# Designing a minibinder against a DNA glycosylase

The target is a DNA glycosylase from Actinomycetota.

Target sequence: MSESLDDLPEVADLAGPGMRLLLVGINPSPLTARTGYHFAHPGNRFYPALRRAGVLPEAARTPELAAPVLVERGVGITNLSPRPTARADELDDEEVRAGRERVTAAVRAHGPRVVAVAGVTSYRVAFADRRARLGRQAHDLEGAELWVVPNPSGLNAHATIDSLARDYREVAEAAGVPLDDVPTLP

Starting binder sequence: MDDDAGVNPTQKRFARRLVELAVKFVKGESDKDDKAQFEVLVRAFGRVAIPYFKRVAKRAAKDLDPDERAKLEKQLEALLEAKEERRRARSN

Computed backbone of the complex, before any changes:
């Protein structure tokens, strides 16, 4: 199991010109490592939530179809850690803390208006802020607004596709990401 | 030539997919979803990756007959010309 993961190619950040919003996952799943598509696990609610939020059109049904639309709209994706694991809680805190510098480098490189870390628990460790809550943080990161959004994993019992869609639409609006019209979210 | 060293791997993936779709168009194997994806990729594809894109296109052309190769070259030239025209329009 671990040896096959070690043989997988490095998972590239989703990036392109004109980045407005940098989304920061925790680390790649094994499926992400094999396919190169972020949030690729079938149970992950990232893509359904982004479609519900109008960040992605309904036609972007697969990660392959979604990736260029995200880049075109100024959305990038990186992770706190590049190391793939079956579960994010397999990362130790030192690895997660190192993610702050990794994200900082990505913000410098791409110049997004907003950077949003997808997971409160991992944000608290990575940014050494045990009291951090969802939403915009008091401090910017390298000139970008710093936000925390919920982890879109299907394992996050505190979120639904609808609640994720509201949170992700809000941060996309703050970043100036072009959005489709959508029905009023409940 | 280290042109590839500074190119984000996502942009390389977009370049490879663009060439793959262009080959499908030349061979008459594309569908409506392929055409829609091609248009999005052209907009998402960054100018920094053009040298890499050209190398991928040259490699793909090796497996084509002369008529297919000529069609591919015309299609890819039109793509690059359209990107240059869009860049100039945005700069003004």
């Amino acid at each position: 199991m671990s040896e096959s993961l070690d043989d997988l190619p490095e998972v590239a950040d989703l990036a392109g010109p004109g980045m407005r919003l940098l989304l920061v996952g925790i680390n790649p799943s094994p499926l992400t490592a094999r396919t190169g598509y972020h949030f690729a696990h079938p149970g992950n609610r990232f893509y359904p939530a982004l479609r519900r939020a109008g960040v992605l059109p309904e036609a972007a049904r697969t990660p392959e179809l979604a990736a260029p639309v995200l880049v075109e709209r100024g959305v990038g994706i990186t992770n706190l850690s590049p190391r793939p694991t079956a579960r994010a809680d397999e990362l130790d805190d030192e690895e997660v803390r190192a993610g702050r510098e990794r994200v900082t480098a990505a913000v410098r490189a791409h110049g997004p208006r907003v950077v949003a870390v997808a997971g409160v628990t991992s944000y608290r460790v990575a940014f050494a802020d045990r009291r951090a809550r969802l939403g915009r943080q008091a401090h910017d990161l390298e000139g970008a607004e710093l936000w925390v959004v919920p982890n879109p994993s299907g394992l996050n019992a505190h979120a639904t596709i609808d609640s994720l869609a509201r949170d992700y639409r809000e941060v996309a609006e703050a970043a100036g990401v072009p959005l489709d019209d959508v029905p009023t979210l409940p | 030539m280290d042109d590839d060293a500074g190119v984000n791997p996502t942009q390389k993936r977009f370049a490879r997919r663009l060439v793959e779709l262009a080959v499908k168009f030349v061979k008459g194997e594309s569908d409506k979803d392929d055409k829609a994806q091609f248009e999005v990729l052209v907009r998402a594809f960054g100018r920094v990756a053009i040298p890499y894109f050209k190398r991928v296109a040259k490699r793909a052309a090796k497996d084509l007959d002369p008529d297919e190769r000529a069609k591919l070259e015309k299609q890819l030239e039109a793509l690059l010309e359209a990107k240059e025209e869009r860049r100039r329009a945005r700069s003004n």

Every structure and outcome here is a computational prediction, and none comes from an assay.

## Helix 1 of the binder

Round 1. Would the F14Q variant be preferred over the running best, for now the starting design, for engaging the target?

Result: No, the starting design is predicted to bind far better. Phe14, in the binder's helix 1, rests against the target's Ala67, Pro68 and Val71. With glutamine there, no reliable binding arrangement emerges. A polar amide is probably a poor substitute for an aromatic ring on this nonpolar patch.

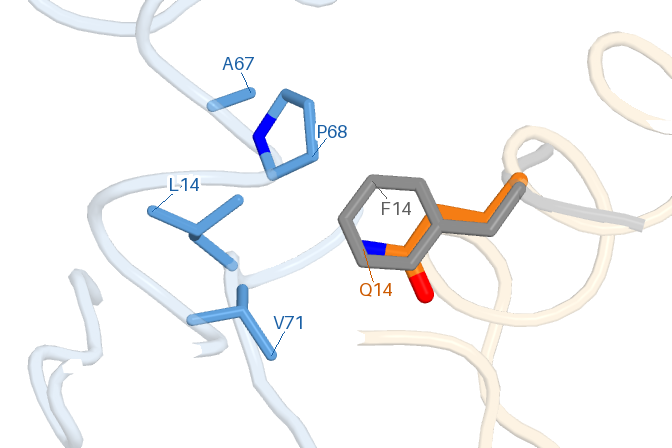
F14Q laid onto the earlier design's pose near the target's Ala67, Pro68 and Val71, with the old side chain gray, the new one orange and target residues blue. In every panel, a dashed line is a polar contact in that particular model; the description keeps to bonds found in a majority of the models.

Round 2. Good or bad for binding: R17Y?

Result: Bad, with weaker binding predicted. The binder's Arg17, also in helix 1, forms a salt bridge with the target's Glu64. Tyrosine has no positive charge to offer the carboxylate, which may be why the variant cannot be placed on the target with confidence.

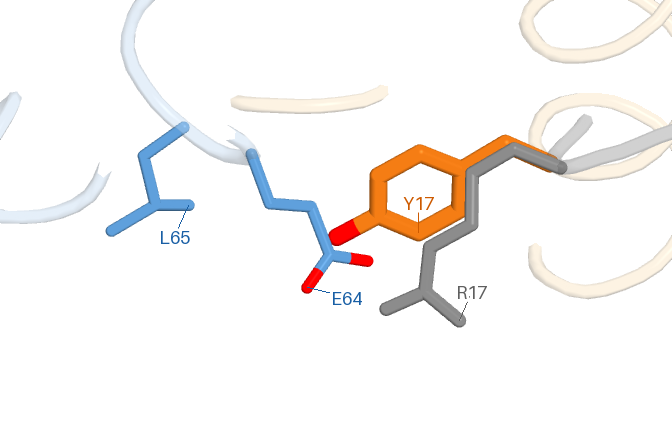
R17Y beside the target's Glu64 and Leu65.

Round 3. Does combining R13H, F14W and V40I weaken the interaction between the binder and the target?

Result: Yes, the predicted interaction is far weaker. In the running best, Arg13 grazes the target's Thr35, Gly36 and Tyr37, Phe14 covers its nonpolar patch, and Val40 in helix 2 touches the target's Pro68 and Val69. The variant has no dependable pose. Tryptophan may be too large for position 14, but the three effects cannot be separated.

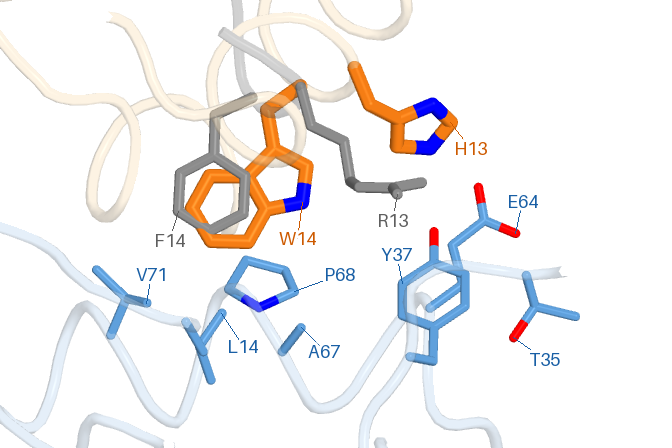
F14W and R13H near the target's Thr35, Tyr37, Ala67, Pro68 and Val71.

## Helix 2 and the contact at position 13

Round 4. Should the Q37L variant be considered a downgrade from the running best?

Result: No, it is a predicted upgrade and becomes the running best. Gln37, in the binder's helix 2, touches only the target's Leu65, whereas leucine lies against both Leu65 and Glu64. A nonpolar side chain plausibly suits the neighboring leucine and the carbon portion of the glutamate. Elsewhere, the binder's Thr10 gains a hydrogen bond to the backbone of the target's Ala15, while its Ala44 loses touch with the target's Glu72.

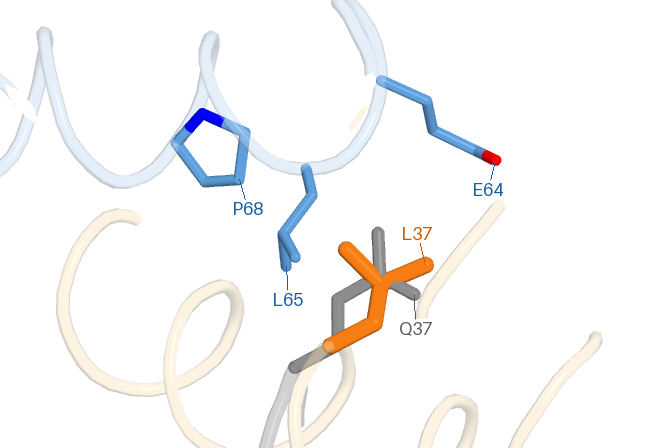
Q37L beside the target's Glu64, Leu65 and Pro68.

Round 5. Would the R13W variant be preferred over the running best for engaging the target?

Result: No, the running best is expected to bind far better. Its Arg13 now donates a hydrogen bond to the backbone of the target's Gly36. With tryptophan, the modelled complex becomes unreliable. A broad, rigid ring may not fit where a slender, flexible side chain approaches the backbone.

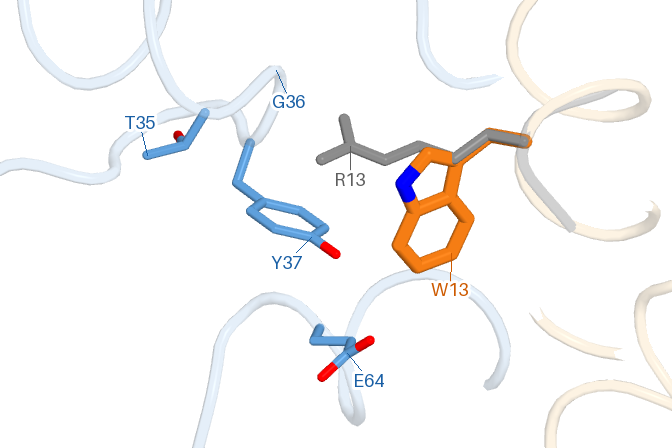
R13W laid onto the earlier design's pose near the target's Thr35, Gly36 and Tyr37.

Round 6. Good or bad for binding: R13L, L41I and A44L together?

Result: Bad, according to the prediction. Leu13 trades the hydrogen bond to the target's Gly36 for contact with Tyr37. In helix 2, Ile41 keeps leucine's contact with the target's Pro68, and Leu44 adds Glu72 to alanine's partners, Pro68 and Val71.

The binder's Leu37 also reaches Pro68, but its Val40 loses Val69 and its Arg43 no longer packs against Glu72. The larger residue at 44 may crowd its neighbors, though no mutation is tested alone.

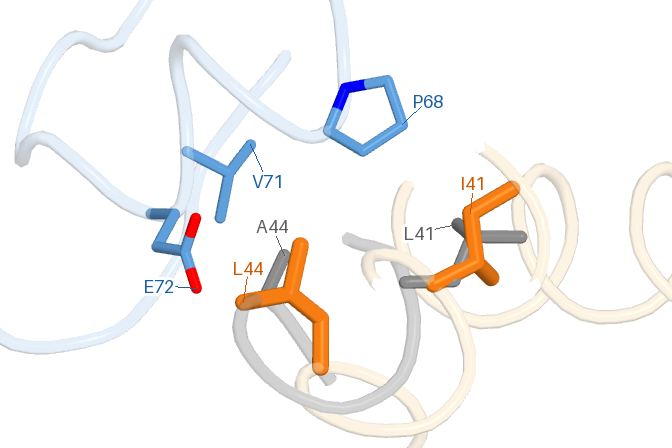
A44L and L41I against the target's Pro68, Val71 and Glu72.

Round 7. Does R43M weaken the interaction between the binder and the target?

Result: Yes, it weakens the modelled interaction. Arg43, in the binder's helix 2, both lies against the target's Glu72 and forms a salt bridge with it. Methionine preserves the packing but carries no charge, which suggests that a long side chain alone is not enough here.

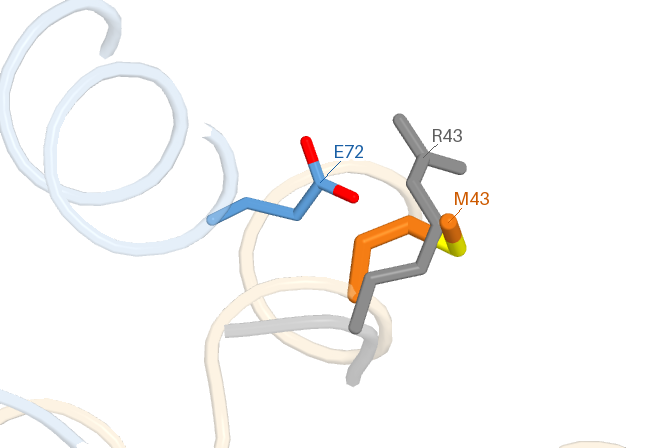
R43M next to the target's Glu72.

Round 8. We would like to know whether V40F is a downgrade from the running best.

Result: No, it is a large predicted upgrade, and it is carried forward. The binder's Val40 meets the target's Pro68 and Val69. Phenylalanine keeps both and extends to Leu65. Its ring probably covers nonpolar surface that the short valine leaves exposed.

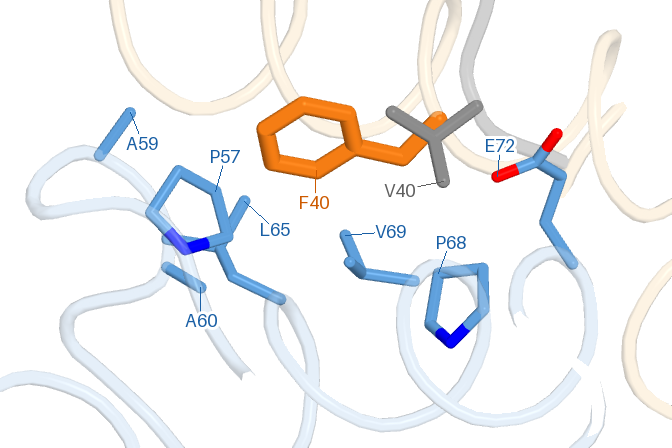
V40F among the target's Ala60, Leu65, Pro68 and Val69.

## Contacts with the target's loops

Round 9. Would the N8S variant be preferred over the running best for engaging the target?

Result: No, neither is predicted to bind appreciably better, so the running best stays. Asn8, in the binder loop before helix 1, makes a hydrogen bond to the backbone of the target's Ala15. The shorter serine only brushes that residue, so the bond appears to contribute little.

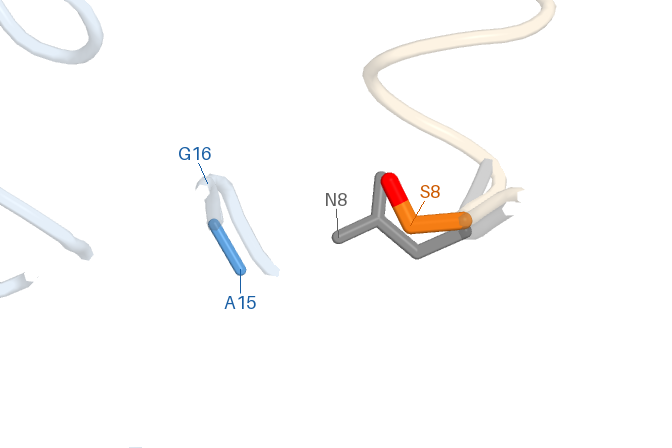
N8S near the target's Ala15 and Gly16.

Round 10. Good or bad for binding: R13I, F14G and R86A together?

Result: Bad, by a wide predicted margin. In the running best, Arg13 now forms hydrogen bonds with the backbone of the target's Thr35 and Gly36 and with Tyr37, and packs against the latter two. Arg86, in the binder's helix 4, has no lasting target contact.

The variant finds no convincing placement. Glycine removes the ring at 14 and tends to destabilize helices, so it is a likely culprit, consistent with round 1, but the other mutations may contribute.

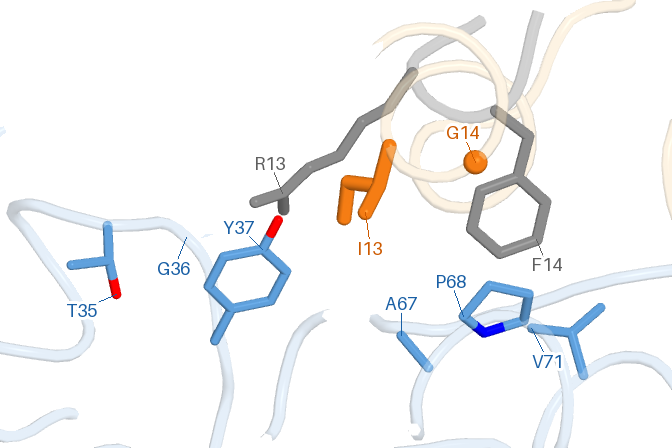
R13I and F14G facing the target's Thr35, Gly36, Tyr37, Ala67, Pro68 and Val71.

Round 11. Does combining A36L, R69Q and K83A weaken the interaction between the binder and the target?

Result: No, the computed interaction tightens, and all three mutations enter the running best. Ala36, in the binder's helix 2, hardly reaches the target's Leu65, while leucine settles against both Leu65 and the loop residue Ala59. The binder's Phe40 also gains contact with the target's Ala60.

Positions 69 and 83, in helix 4, make no consistent target contact before or after. Extended nonpolar packing is the likeliest explanation, although A36L is never tested alone.

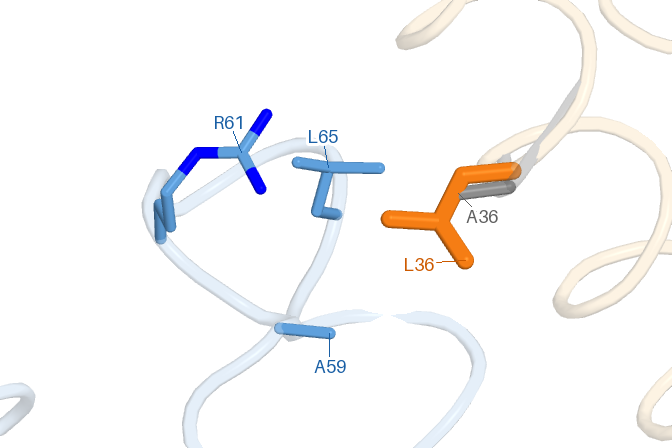
A36L beside the target's Ala59, Arg61 and Leu65.

Round 12. Should the variant with R13Q, K58E and E81R be considered a downgrade from the running best?

Result: No, it is predicted to be essentially a lateral move, and it is not kept. The binder's Gln13 gives up arginine's hydrogen bonds and just skims the target's Tyr37. The charge reversals at 58 in helix 3 and 81 in helix 4 have no steady target partner.

The lost contacts do not explain this outcome. Unless the reversals compensate, arginine's bonds seem dispensable, and the trouble with tryptophan in round 5 more likely reflects its bulk.

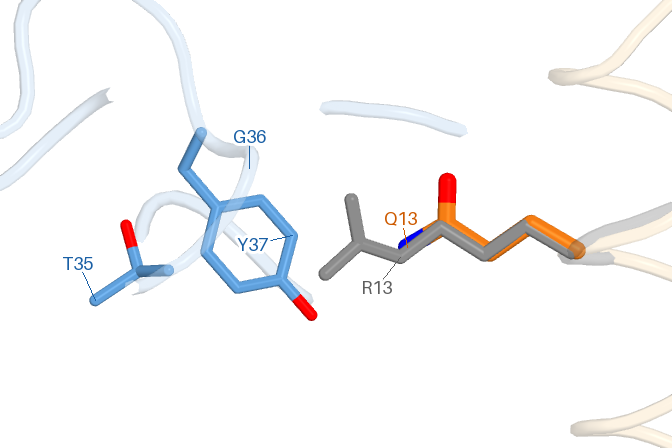
R13Q near the target's Thr35, Gly36 and Tyr37.

## The Pro68 patch and the binder's periphery

Round 13. Would the L41E variant be preferred over the running best for engaging the target?

Result: No, predicted binding is far better for the running best. The binder's Leu41 sits against the target's Pro68, and with glutamate there the complex has no trustworthy pose. Burying a charge against a proline ring is probably costly, and the target's nearby Glu64 could add repulsion.

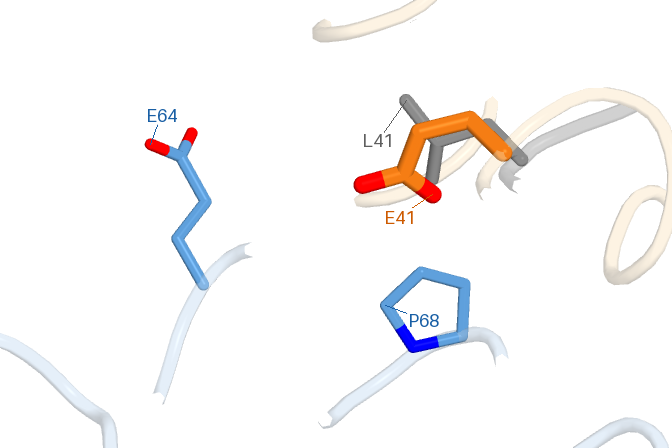
L41E laid onto the earlier design's pose near the target's Glu64 and Pro68.

Round 14. Good or bad for binding: L37R, F40W and L41V together?

Result: Bad, with a large drop in predicted binding. The binder's Arg37 gains a salt bridge with the target's Glu64 but abandons Leu65. Trp40 retains the target's Pro68 and Val69 while losing Ala60 and Leu65, and Val41 still touches Pro68.

The binder shifts on the target, and its Arg13 loses the hydrogen bonds to Thr35 and Tyr37. The new salt bridge apparently cannot offset the disrupted packing, though no single mutation can be blamed.

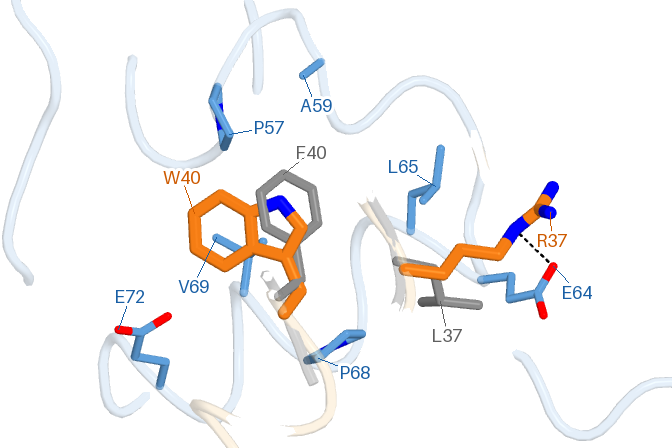
F40W and L37R near the target's Glu64, Leu65, Pro68 and Val69.

Round 15. Does A78E weaken the interaction between the binder and the target?

Result: No, the predicted interaction is essentially unaffected, and the running best stands. Position 78 lies in the binder's helix 4, where neither alanine nor glutamate keeps contact with the target. The added charge is presumably too remote to matter.

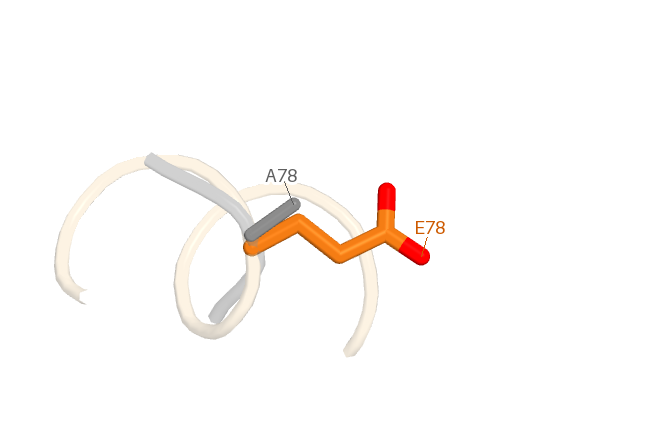
A78E, with no target residue close enough to be drawn.

Round 16. We would like to know whether Q11M is a downgrade from the running best.

Result: No, the predictions make it about level, and it is not adopted. Gln11, in the binder's helix 1, bonds to the backbone of the target's Ala15 in the starting design, but by now only grazes Ala15, Gly16 and Pro17. Methionine makes similarly faint contact with Ala15, Gly16 and Val71. A salt bridge appears between the binder's Arg86 and the target's Glu72, with no evident net benefit.

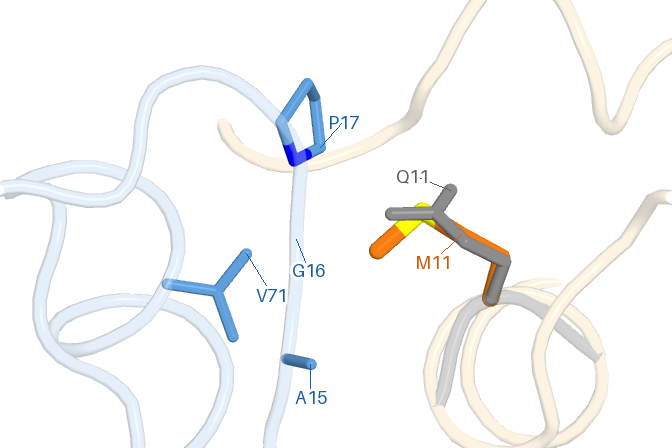
Q11M near the target's Ala15, Gly16, Pro17 and Val71.

Round 17. Would a variant with F14M, F40V and R43E be preferred over the running best for engaging the target?

Result: No, the running best is computed to bind far better. The variant, which cannot be positioned reliably, removes both aromatic rings from the target's patch around Pro68. It also replaces the binder's Arg43, which rests on the target's Glu72, with a like-charged glutamate. Earlier rounds suggest that each mutation could hurt, but their shares are unknown.

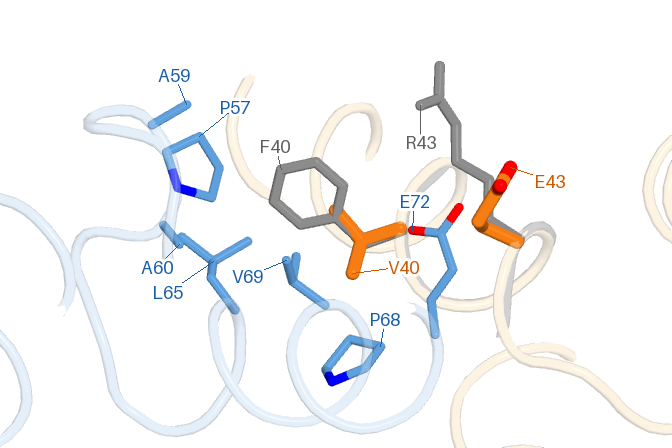
F40V and R43E laid onto the earlier design's pose near the target's Leu65, Pro68, Val69 and Glu72.

## What the target wants

The best design overall comes from round 11. It carries A36L, Q37L, V40F, R69Q and K83A, has a confidently modelled interface, and is predicted to bind far better than the start.

Final binder sequence: MDDDAGVNPTQKRFARRLVELAVKFVKGESDKDDKLLFEFLVRAFGRVAIPYFKRVAKRAAKDLDPDEQAKLEKQLEALLEAAEERRRARSN

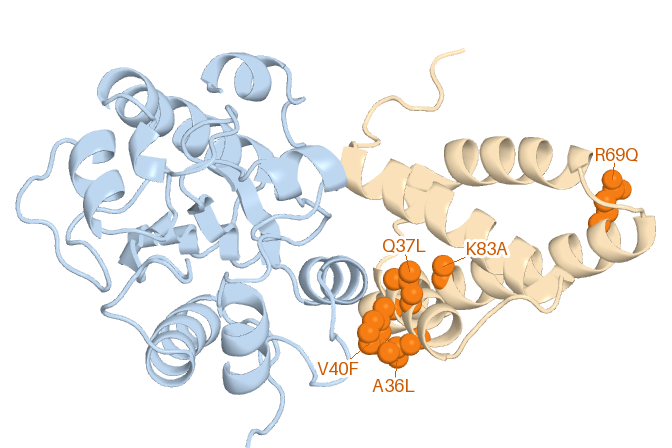
The whole final complex, with the target pale blue, the binder pale orange and the side chains that differ from the start as orange spheres.

The predictions favor nonpolar coverage of the target's helical surface at Leu65, Ala67, Pro68, Val69 and Val71, extending to Ala59 and Ala60. On the binder, that means phenylalanine at 14 and 40, leucine at 37 and 41, and probably leucine at 36. Alanine is the safer choice at 44.

Beside this patch, they favor arginine at binder positions 17 and 43, facing the target's Glu64 and Glu72, although Arg43 shows only packing in the final model. The binder's Asp33 pairs with the target's Arg61, and its Pro9 and Thr10 meet the target's loop from Ala12 to Ala15, but these three positions are untested. Position 13 seems to accept a flexible polar residue, either arginine or glutamine, while 8, 11 and 78 tolerate the mutations tried.

The predictions argue against glutamine at 14, glutamate at 41, tryptophan at 13 and giving up the positive charge at 17 or 43. Tryptophan at 14 or 40 is also suspect, though tested only in combination. A side chain that fits the nonpolar patch appears to count for more than extra bulk or an added salt bridge.